Reading a nanobody interface with a bacterial transcriptional regulator

A glutamate on one of the target's helices stood out at this site, ringed by hydrogen-bonding side chains of the starting nanobody. The target, a bacterial transcriptional regulator or one domain of it, offered a strongly acidic surface broken by hydrophobic patches.

Target sequence: MLSIDETQKLWQPLATKLVIPRDEASYQYLVDWLDRLIDEVGEDEAHPLASLMDILGVLIEQYESDRVPELQD

Starting nanobody: EVQLVESGGGVVQPGRSLRLSCAASGFAFRYYALHWVRQAPGKGLEWIGNITMLGNTYYNPSLKSLVTISRDDSTNTLYLQMNSLRAEDTAIYYCARRNTTGLSGNIFELAYWGKGTLVTVSS

Computed backbone of the complex, before any changes:
């Protein structure tokens, strides 16, 4: 288990980027980020960044499910 | 080049089940939500539902009890399972993808479409 100091050091460079989107601008940032990662990584599921792409997908889906009426049951 | 090719359509008796396939190529299939849309003769396009990169499914409420969407990322294939088919389910069935990785099922936001596969429900 990471110490608090180790967690802070690893998280700090990402903290303003890997966020739960709260508005259209932060949502669009995550979509653009995933699109760029797709261009670089393609279908390589063993790539070190593949897990980041999954996390971005979760964040994007969460925002859209709250905002897009046809996705709400 | 993004390609989507539907198959599995044909003539089927009322009350039967049918599974449609959509073979995808030319893009990183695993990261995109995929959609099914249909068009009955003389009618407009009707969104059926989608499946996200995470495997979550969202359905048109009027069709939810009749359909199941699934995907196989190892074969880049999208599926539509239809049960208890009725004459009003006669339509051309399309698979589609947005321009970006978003999830919206708004038909005007779907950028890539297959040619469709015809399902005719007839006795």
């Amino acid at each position: 288990m990471l110490s608090i100091d180790e967690t802070q050091k690893l998280w700090q460079p990402l903290a303003t980027k890997l966020v739960i989107p709260r508005d259209e601008a932060s949502y669009q940032y995550l979509v653009d980020w995933l699109d760029r990662l797709i261009d670089e990584v393609g279908e390589d599921e063993a790539h070190p960044l593949a897990s980041l792409m999954d996390i971005l997908g979760v964040l994007i889906e969460q925002y859209e499910s709250d905002r897009v009426p046809e996705l709400q049951d | 080049e993004v390609q989507l090719v539907e198959s599995g359509g044909g003539v089927v008796q009322p009350g039967r089940s049918l599974r449609l396939s959509c073979a995808a190529s030319g893009f990183a299939f695993r990261y995109y939500a995929l959609h099914w849309v249909r068009q009955a003769p003389g009618k407009g396009l009707e969104w059926i539902g989608n499946i996200t990169m995470l495997g979550n499914t969202y359905y048109n409420p009027s069709l939810k009890s009749l359909v199941t969407i699934s995907r196989d990322d190892s074969t880049n294939t999208l599926y539509l399972q239809m049960n208890s088919l009725r004459a009003e389910d006669t339509a051309i069935y399309y698979c589609a993808r947005r321009n970006t990785t978003g999830l919206s099922g708004n038909i005007f936001e779907l950028a890539y479409w297959g040619k469709g596969t015809l399902v005719t429900v007839s006795s």

None of these binders was made or assayed, and all structures and binding effects were predicted. Numbering is sequential along each chain, with no antibody scheme, which makes that glutamate target E61. Each step mutated the binder and was compared with the reference, the best design up to that point.

Step 1. Y31T in CDR1, L54S in CDR2 and N106R in CDR3 came together. Y31 had rested on target I38 and M53, L54 on target V58 and E61, and the N106 backbone had hydrogen-bonded to target E70. Predicted affinity decreased. No reliable pose emerged, although small polar replacements at 31 and 54 would plausibly cover hydrophobic surface less well.

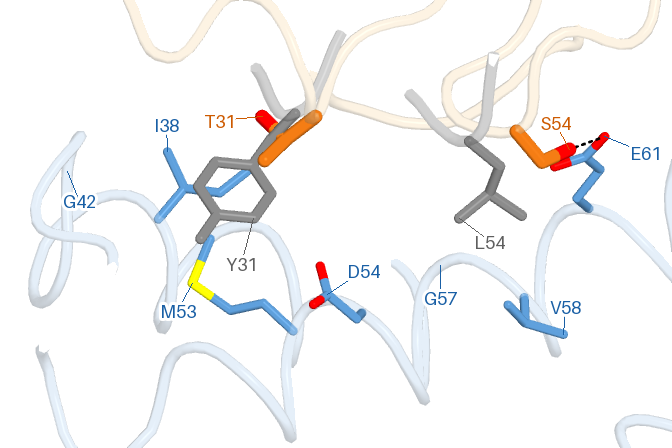
Y31T and L54S near target I38, M53, V58 and E61, with old side chains gray, new ones orange and target residues blue. In every panel, a dashed line is a polar contact in that particular model; a bond that most other predictions lack is treated as absent in the text.

Step 2. A28S and R30L altered CDR1, where A28 had touched target E43 and R30 had formed salt bridges with target E45 and D54. Predicted affinity held about level, and the start remained the reference. Both new residues touched target E43, and L30 also bonded to it through the backbone and leaned on target E45, perhaps offsetting the lost charge pairs.

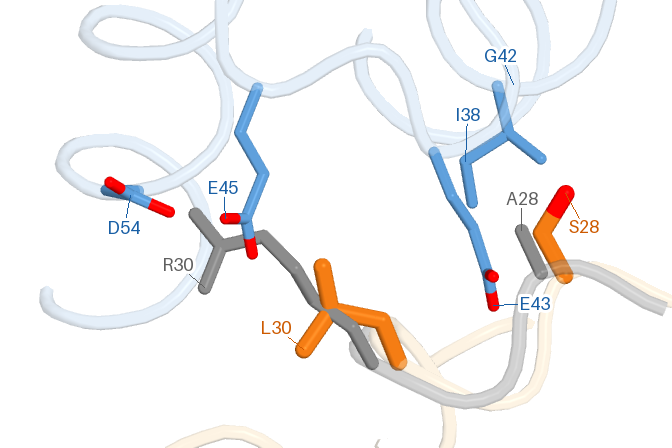
R30L and A28S beside target E43, E45 and D54.

Step 3. M53L in CDR2 accompanied L103S and S104L in CDR3. Binder M53 had covered target G57, L103 had lain against target E61, E64 and L71, and S104 had hydrogen-bonded to target E70. The modelled interaction was essentially unchanged, so nothing was kept. L53 still covered target G57, S103 bonded to target E64, and L104 met target Y27, Y63 and E64, suggesting an even trade of polar and nonpolar contacts.

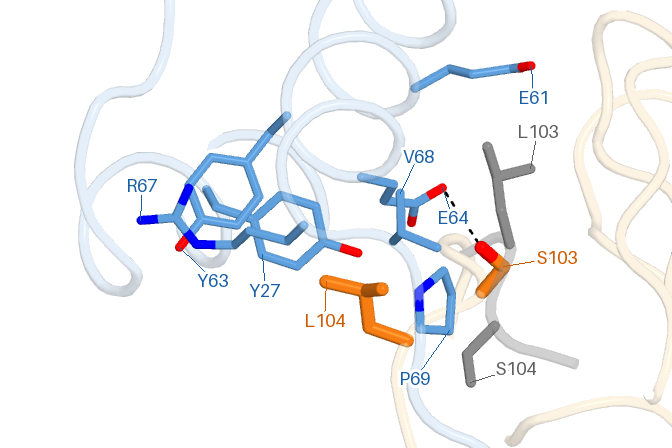
S104L and L103S with target Y27, E61, Y63 and E64.

Step 4. T101V and G102R changed CDR3, where T101 had contacted target L34 and G102 had only grazed target Y27 and E64. Predicted affinity rose, and this became the reference. V101 settled against target V31 and L34, its backbone bonding to target D35. R102 lay across target Y27 and V31, hydrogen-bonded to target Q28 and formed a salt bridge with target E24. Either added hydrophobic burial or charge pairing could have helped.

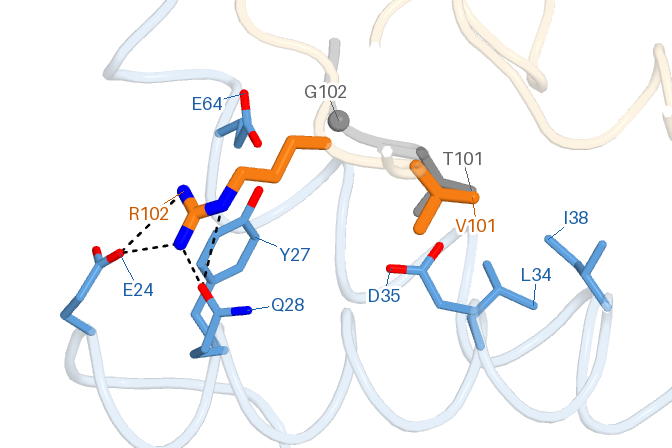
T101V and G102R among target E24, Y27, Q28, L34 and D35.

Step 5. T100K and I107W replaced CDR3 residues that had, respectively, skimmed target V31 and D35 and rested on target L71. The variant was inferior by the score. K100 paired with target D32 and W107 touched target D73, but binder R102 lost its links to target E24 and Q28. The new contacts may have cost more than they returned.

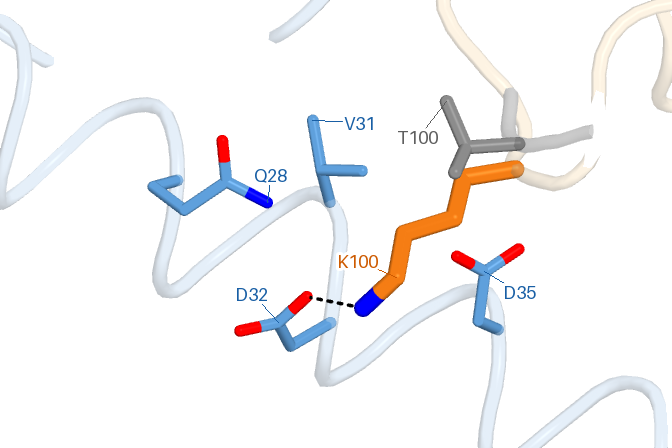
T100K facing target Q28, V31, D32 and D35.

Step 6. N56Y in CDR2 was combined with T100V. N56 had hydrogen-bonded to target E61, while T100 had lightly brushed target V31 and D35. Predicted affinity fell sharply. The complex could not be modelled with confidence, so crowding by the tyrosine ring is only a guess.

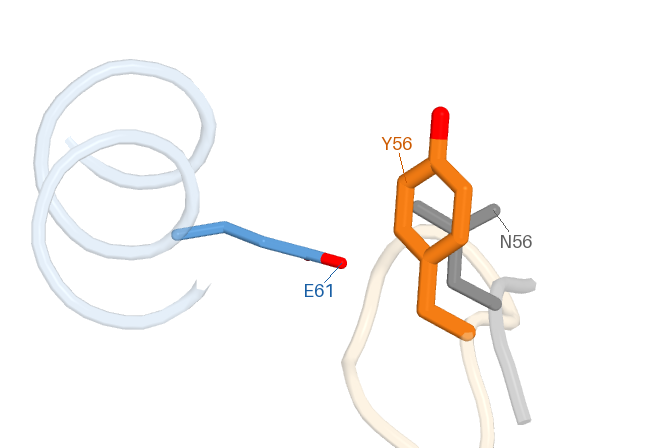
N56Y next to target E61.

Step 7. A28Q and R30N returned to CDR1. A28 had sat at the fringe of target I38, G42 and E43, and R30 had paired with target E45 and D54. These mutations were expected to reduce affinity greatly, and gave no dependable structure. Lost charge alone seems an insufficient explanation, since the variant with leucine at 30 had been tolerated.

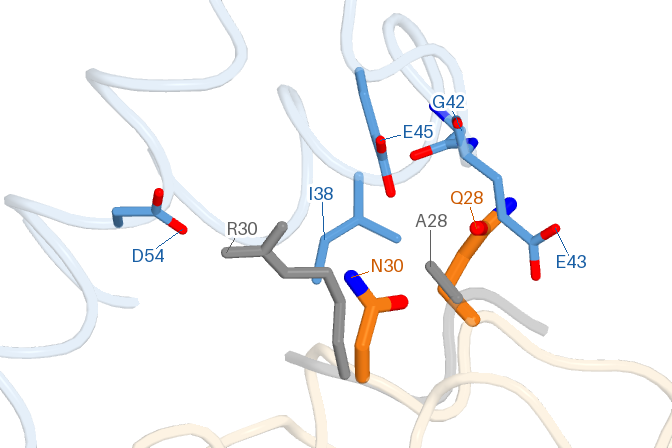
A28Q and R30N near target I38, E43, E45 and D54.

Step 8. L103E and G105L lay in CDR3. L103 had pressed on target E61 and E64, whereas G105 had no stable partner. The modelled interaction got stronger, and both mutations were carried forward. E103 kept the backbone bond to target E64 and touched target L71, while L105 covered target E70 and L71. Hydrogen bonds also appeared from binder Y31, L54 and T100 to target D54, E61 and D35, respectively. A closer fit probably outweighed adding an acid near an acidic surface.

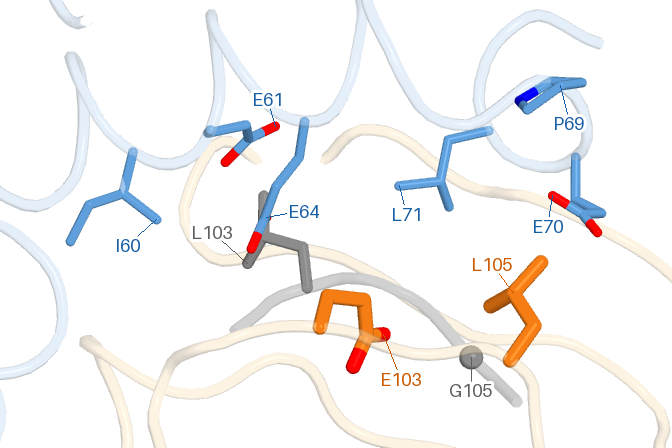
L103E and G105L with target E61, E64, E70 and L71.

Step 9. T52S and L54K changed CDR2, where T52 had both touched and hydrogen-bonded to target E61, and L54 had covered target V58 and E61. Predicted affinity fell. The hydrogen bonds survived, but S52 no longer packed against target E61 and K54 did not cover target V58. Positive charge apparently could not replace that nonpolar contact.

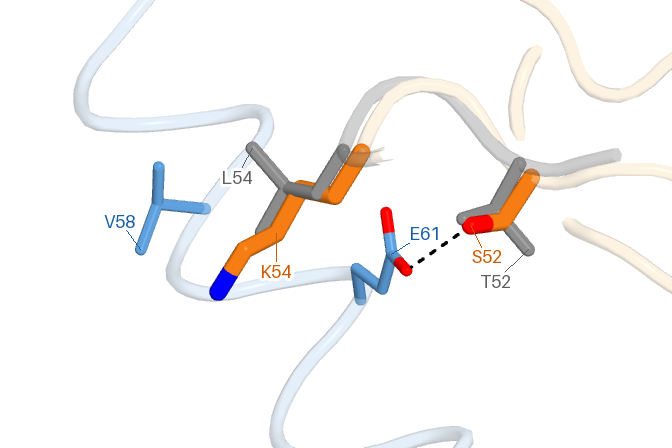
L54K and T52S beside target V58 and E61.

Step 10. N56T and L105P replaced a hydrogen-bond partner of target E61 and the leucine over target E70 and L71. The variant was about equal by the score, and the reference stood. T56 scarcely reached target E61, suggesting that bond was dispensable. P105 retained target E70, while binder framework residue W47 met target L71, possibly compensating.

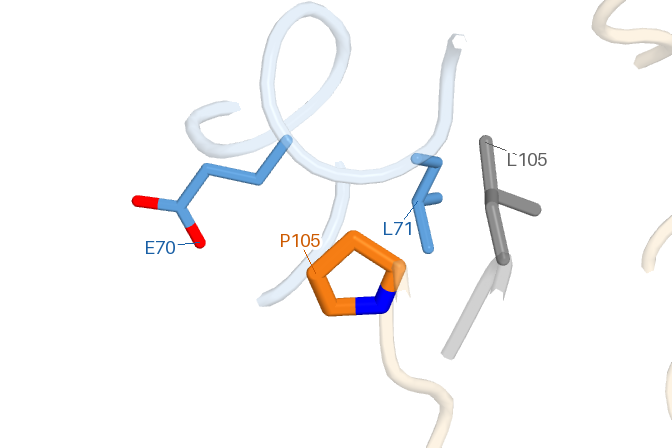
L105P at target E70 and L71.

Step 11. A28M and L54F enlarged the alanine bordering target I38, G42 and E43 and the leucine on target V58 and E61. The modelled interaction got weaker. Yet M28 reached target I38, G42 and M53, and F54 added target G57 to the leucine's partners. The contacts did not explain this result.

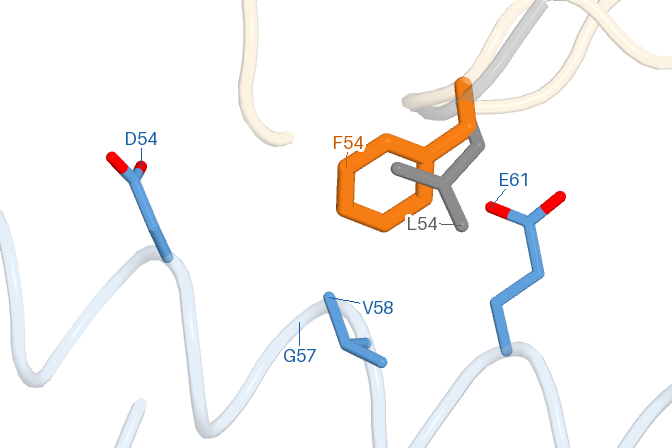
L54F against target D54, G57, V58 and E61.

Step 12. Y31R was paired with V101S. Y31 had covered target I38 and M53 and bonded to target D54, and V101 had nestled against target V31 and L34. Predicted affinity decreased steeply. R31 formed a salt bridge with target D54 and S101 made new hydrogen bonds, but binder L54, T100 and R102 lost hydrogen bonds. Burying polar groups against hydrophobic surface may also have carried a desolvation cost.

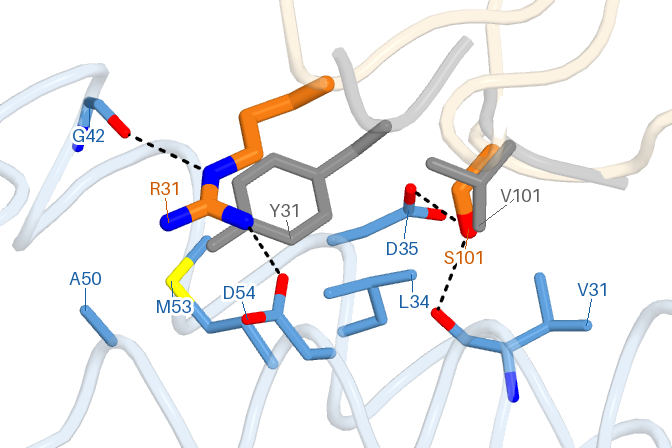
Y31R and V101S with target V31, L34, D35, M53 and D54.

Step 13. M53N and T100H replaced the methionine over target G57 and the threonine bonded to target D35. The result was far inferior by the score, with no trustworthy pose. Glycine leaves a shallow hollow on a helix, which asparagine might fill less well than methionine or leucine, though the histidine could equally have been responsible.

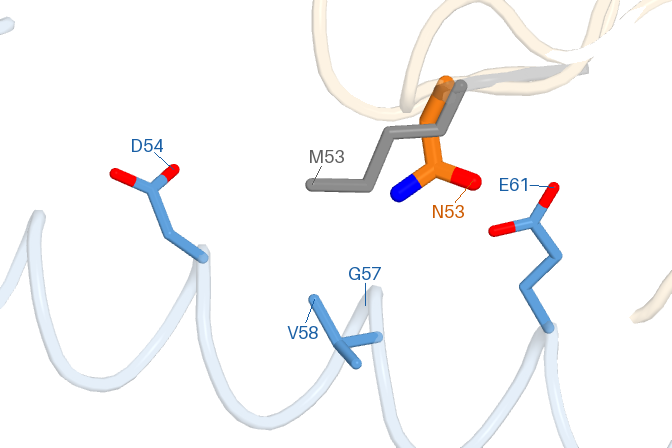
M53N near target D54, G57, V58 and E61.

Step 14. Y31V, T52K and Y58I spanned CDR1 and CDR2. Y31 had engaged target I38, M53 and D54, T52 had bonded to target E61, and Y58 had lain along target L71 and Q72. Predicted affinity increased, making this the new reference. Binder V31 still covered target I38 and M53, I58 contacted target L71 and D73, and K52 stretched across target E61 to a salt bridge with target E64. That charge pair was a plausible contributor, but it was not isolated.

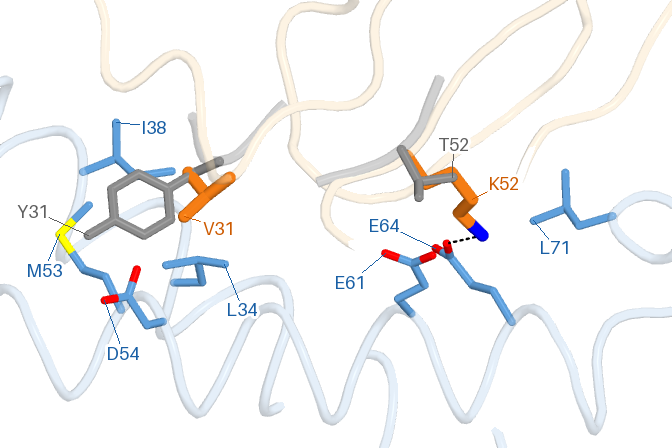
Y31V and T52K among target I38, M53, E61 and E64.

Step 15. T57E in CDR2 came with T100N. T57 had hardly reached target D73, while T100 had hydrogen-bonded to target D35. The modelled interaction became much weaker. E57 found no lasting partner, N100 only grazed target D35, and binder V101 lost its hold on target V31 and D35. A disturbed CDR3, repulsion of the added acid, or both could account for this.

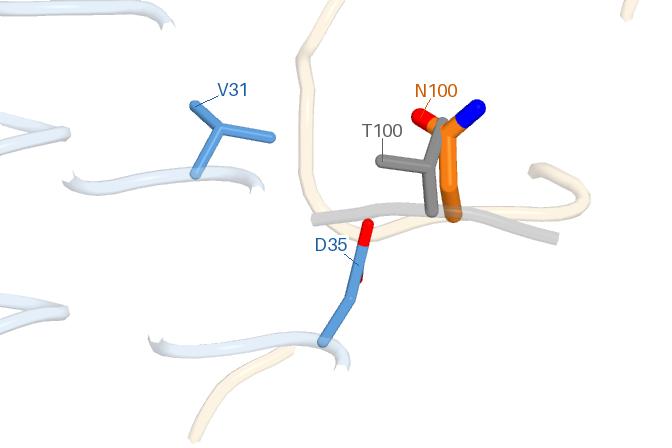
T100N beside target V31 and D35.

Step 16. K52T and E103S replaced the lysine paired with target E64 and the glutamate resting on target L71. Predicted affinity fell a long way. T52 bonded to target E61 and S103 to target E64, but the salt bridge was gone, and binder T100 and V101 lost their bonds to target D35. The new hydrogen bonds seemed poor compensation.

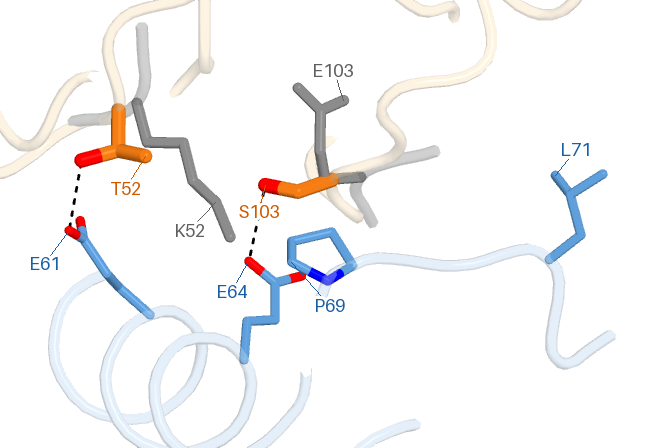
E103S and K52T with target E61, E64 and L71.

Step 17. R102W and E103K changed neighbours in CDR3. R102 had engaged target E24, Y27, Q28 and V31, and E103 had contacted target E64 and L71. The pair was expected to reduce affinity severely. No pose was reliable enough to interpret, though tryptophan could not have reproduced the arginine's salt bridge.

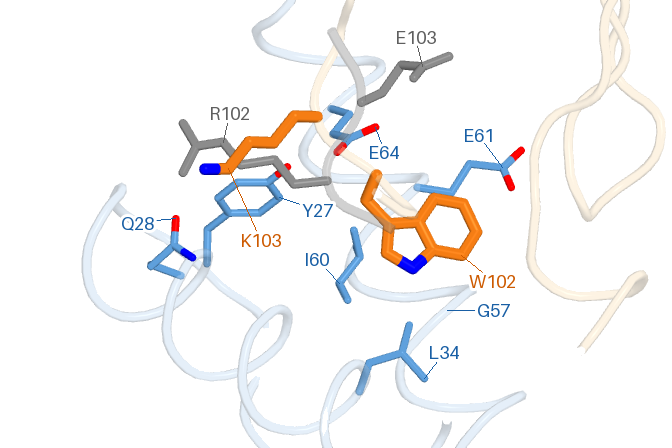
R102W and E103K near target Y27, Q28, E61 and E64.

The best design was the one from step 14, far superior to the start by the score and with a confidently predicted interface. It carried T101V and G102R from step 4, L103E and G105L from step 8, and Y31V, T52K and Y58I.

Final nanobody: EVQLVESGGGVVQPGRSLRLSCAASGFAFRVYALHWVRQAPGKGLEWIGNIKMLGNTIYNPSLKSLVTISRDDSTNTLYLQMNSLRAEDTAIYYCARRNTVRESLNIFELAYWGKGTLVTVSS

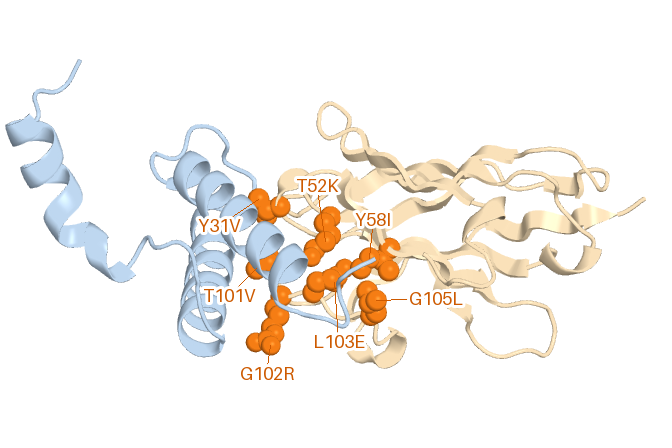
The whole final complex, with the target pale blue, the binder pale orange and side chains that differ from the start as orange spheres.

Because mutations always came in groups, preferences at single positions remain inferences. The predictions favored long basic side chains where they could reach particular acids: binder R30 to target D54, K52 to target E64, and R102 to target E24. Target E61 was held by hydrogen bonds from the CDR2 backbone and binder N56.

They also favored medium-sized nonpolar side chains on the hydrophobic patches: binder V31 on target I38 and M53, binder M53 and L54 over target G57 and V58, binder V101 on target V31 and L34, and binder I58 and L105, joined by E103, around target L71.

The predictions argued against adding positive charge indiscriminately, since variants with new basic residues at binder positions 31, 54, 100, 103 or 106 all lost ground. So did every variant that replaced binder L54 or T100, the latter a small hydrogen-bonding partner for target D35, or that put a large side chain at binder position 28 or 56. What they rewarded was charge pairing that left the neighbouring hydrophobic packing and backbone hydrogen bonds intact.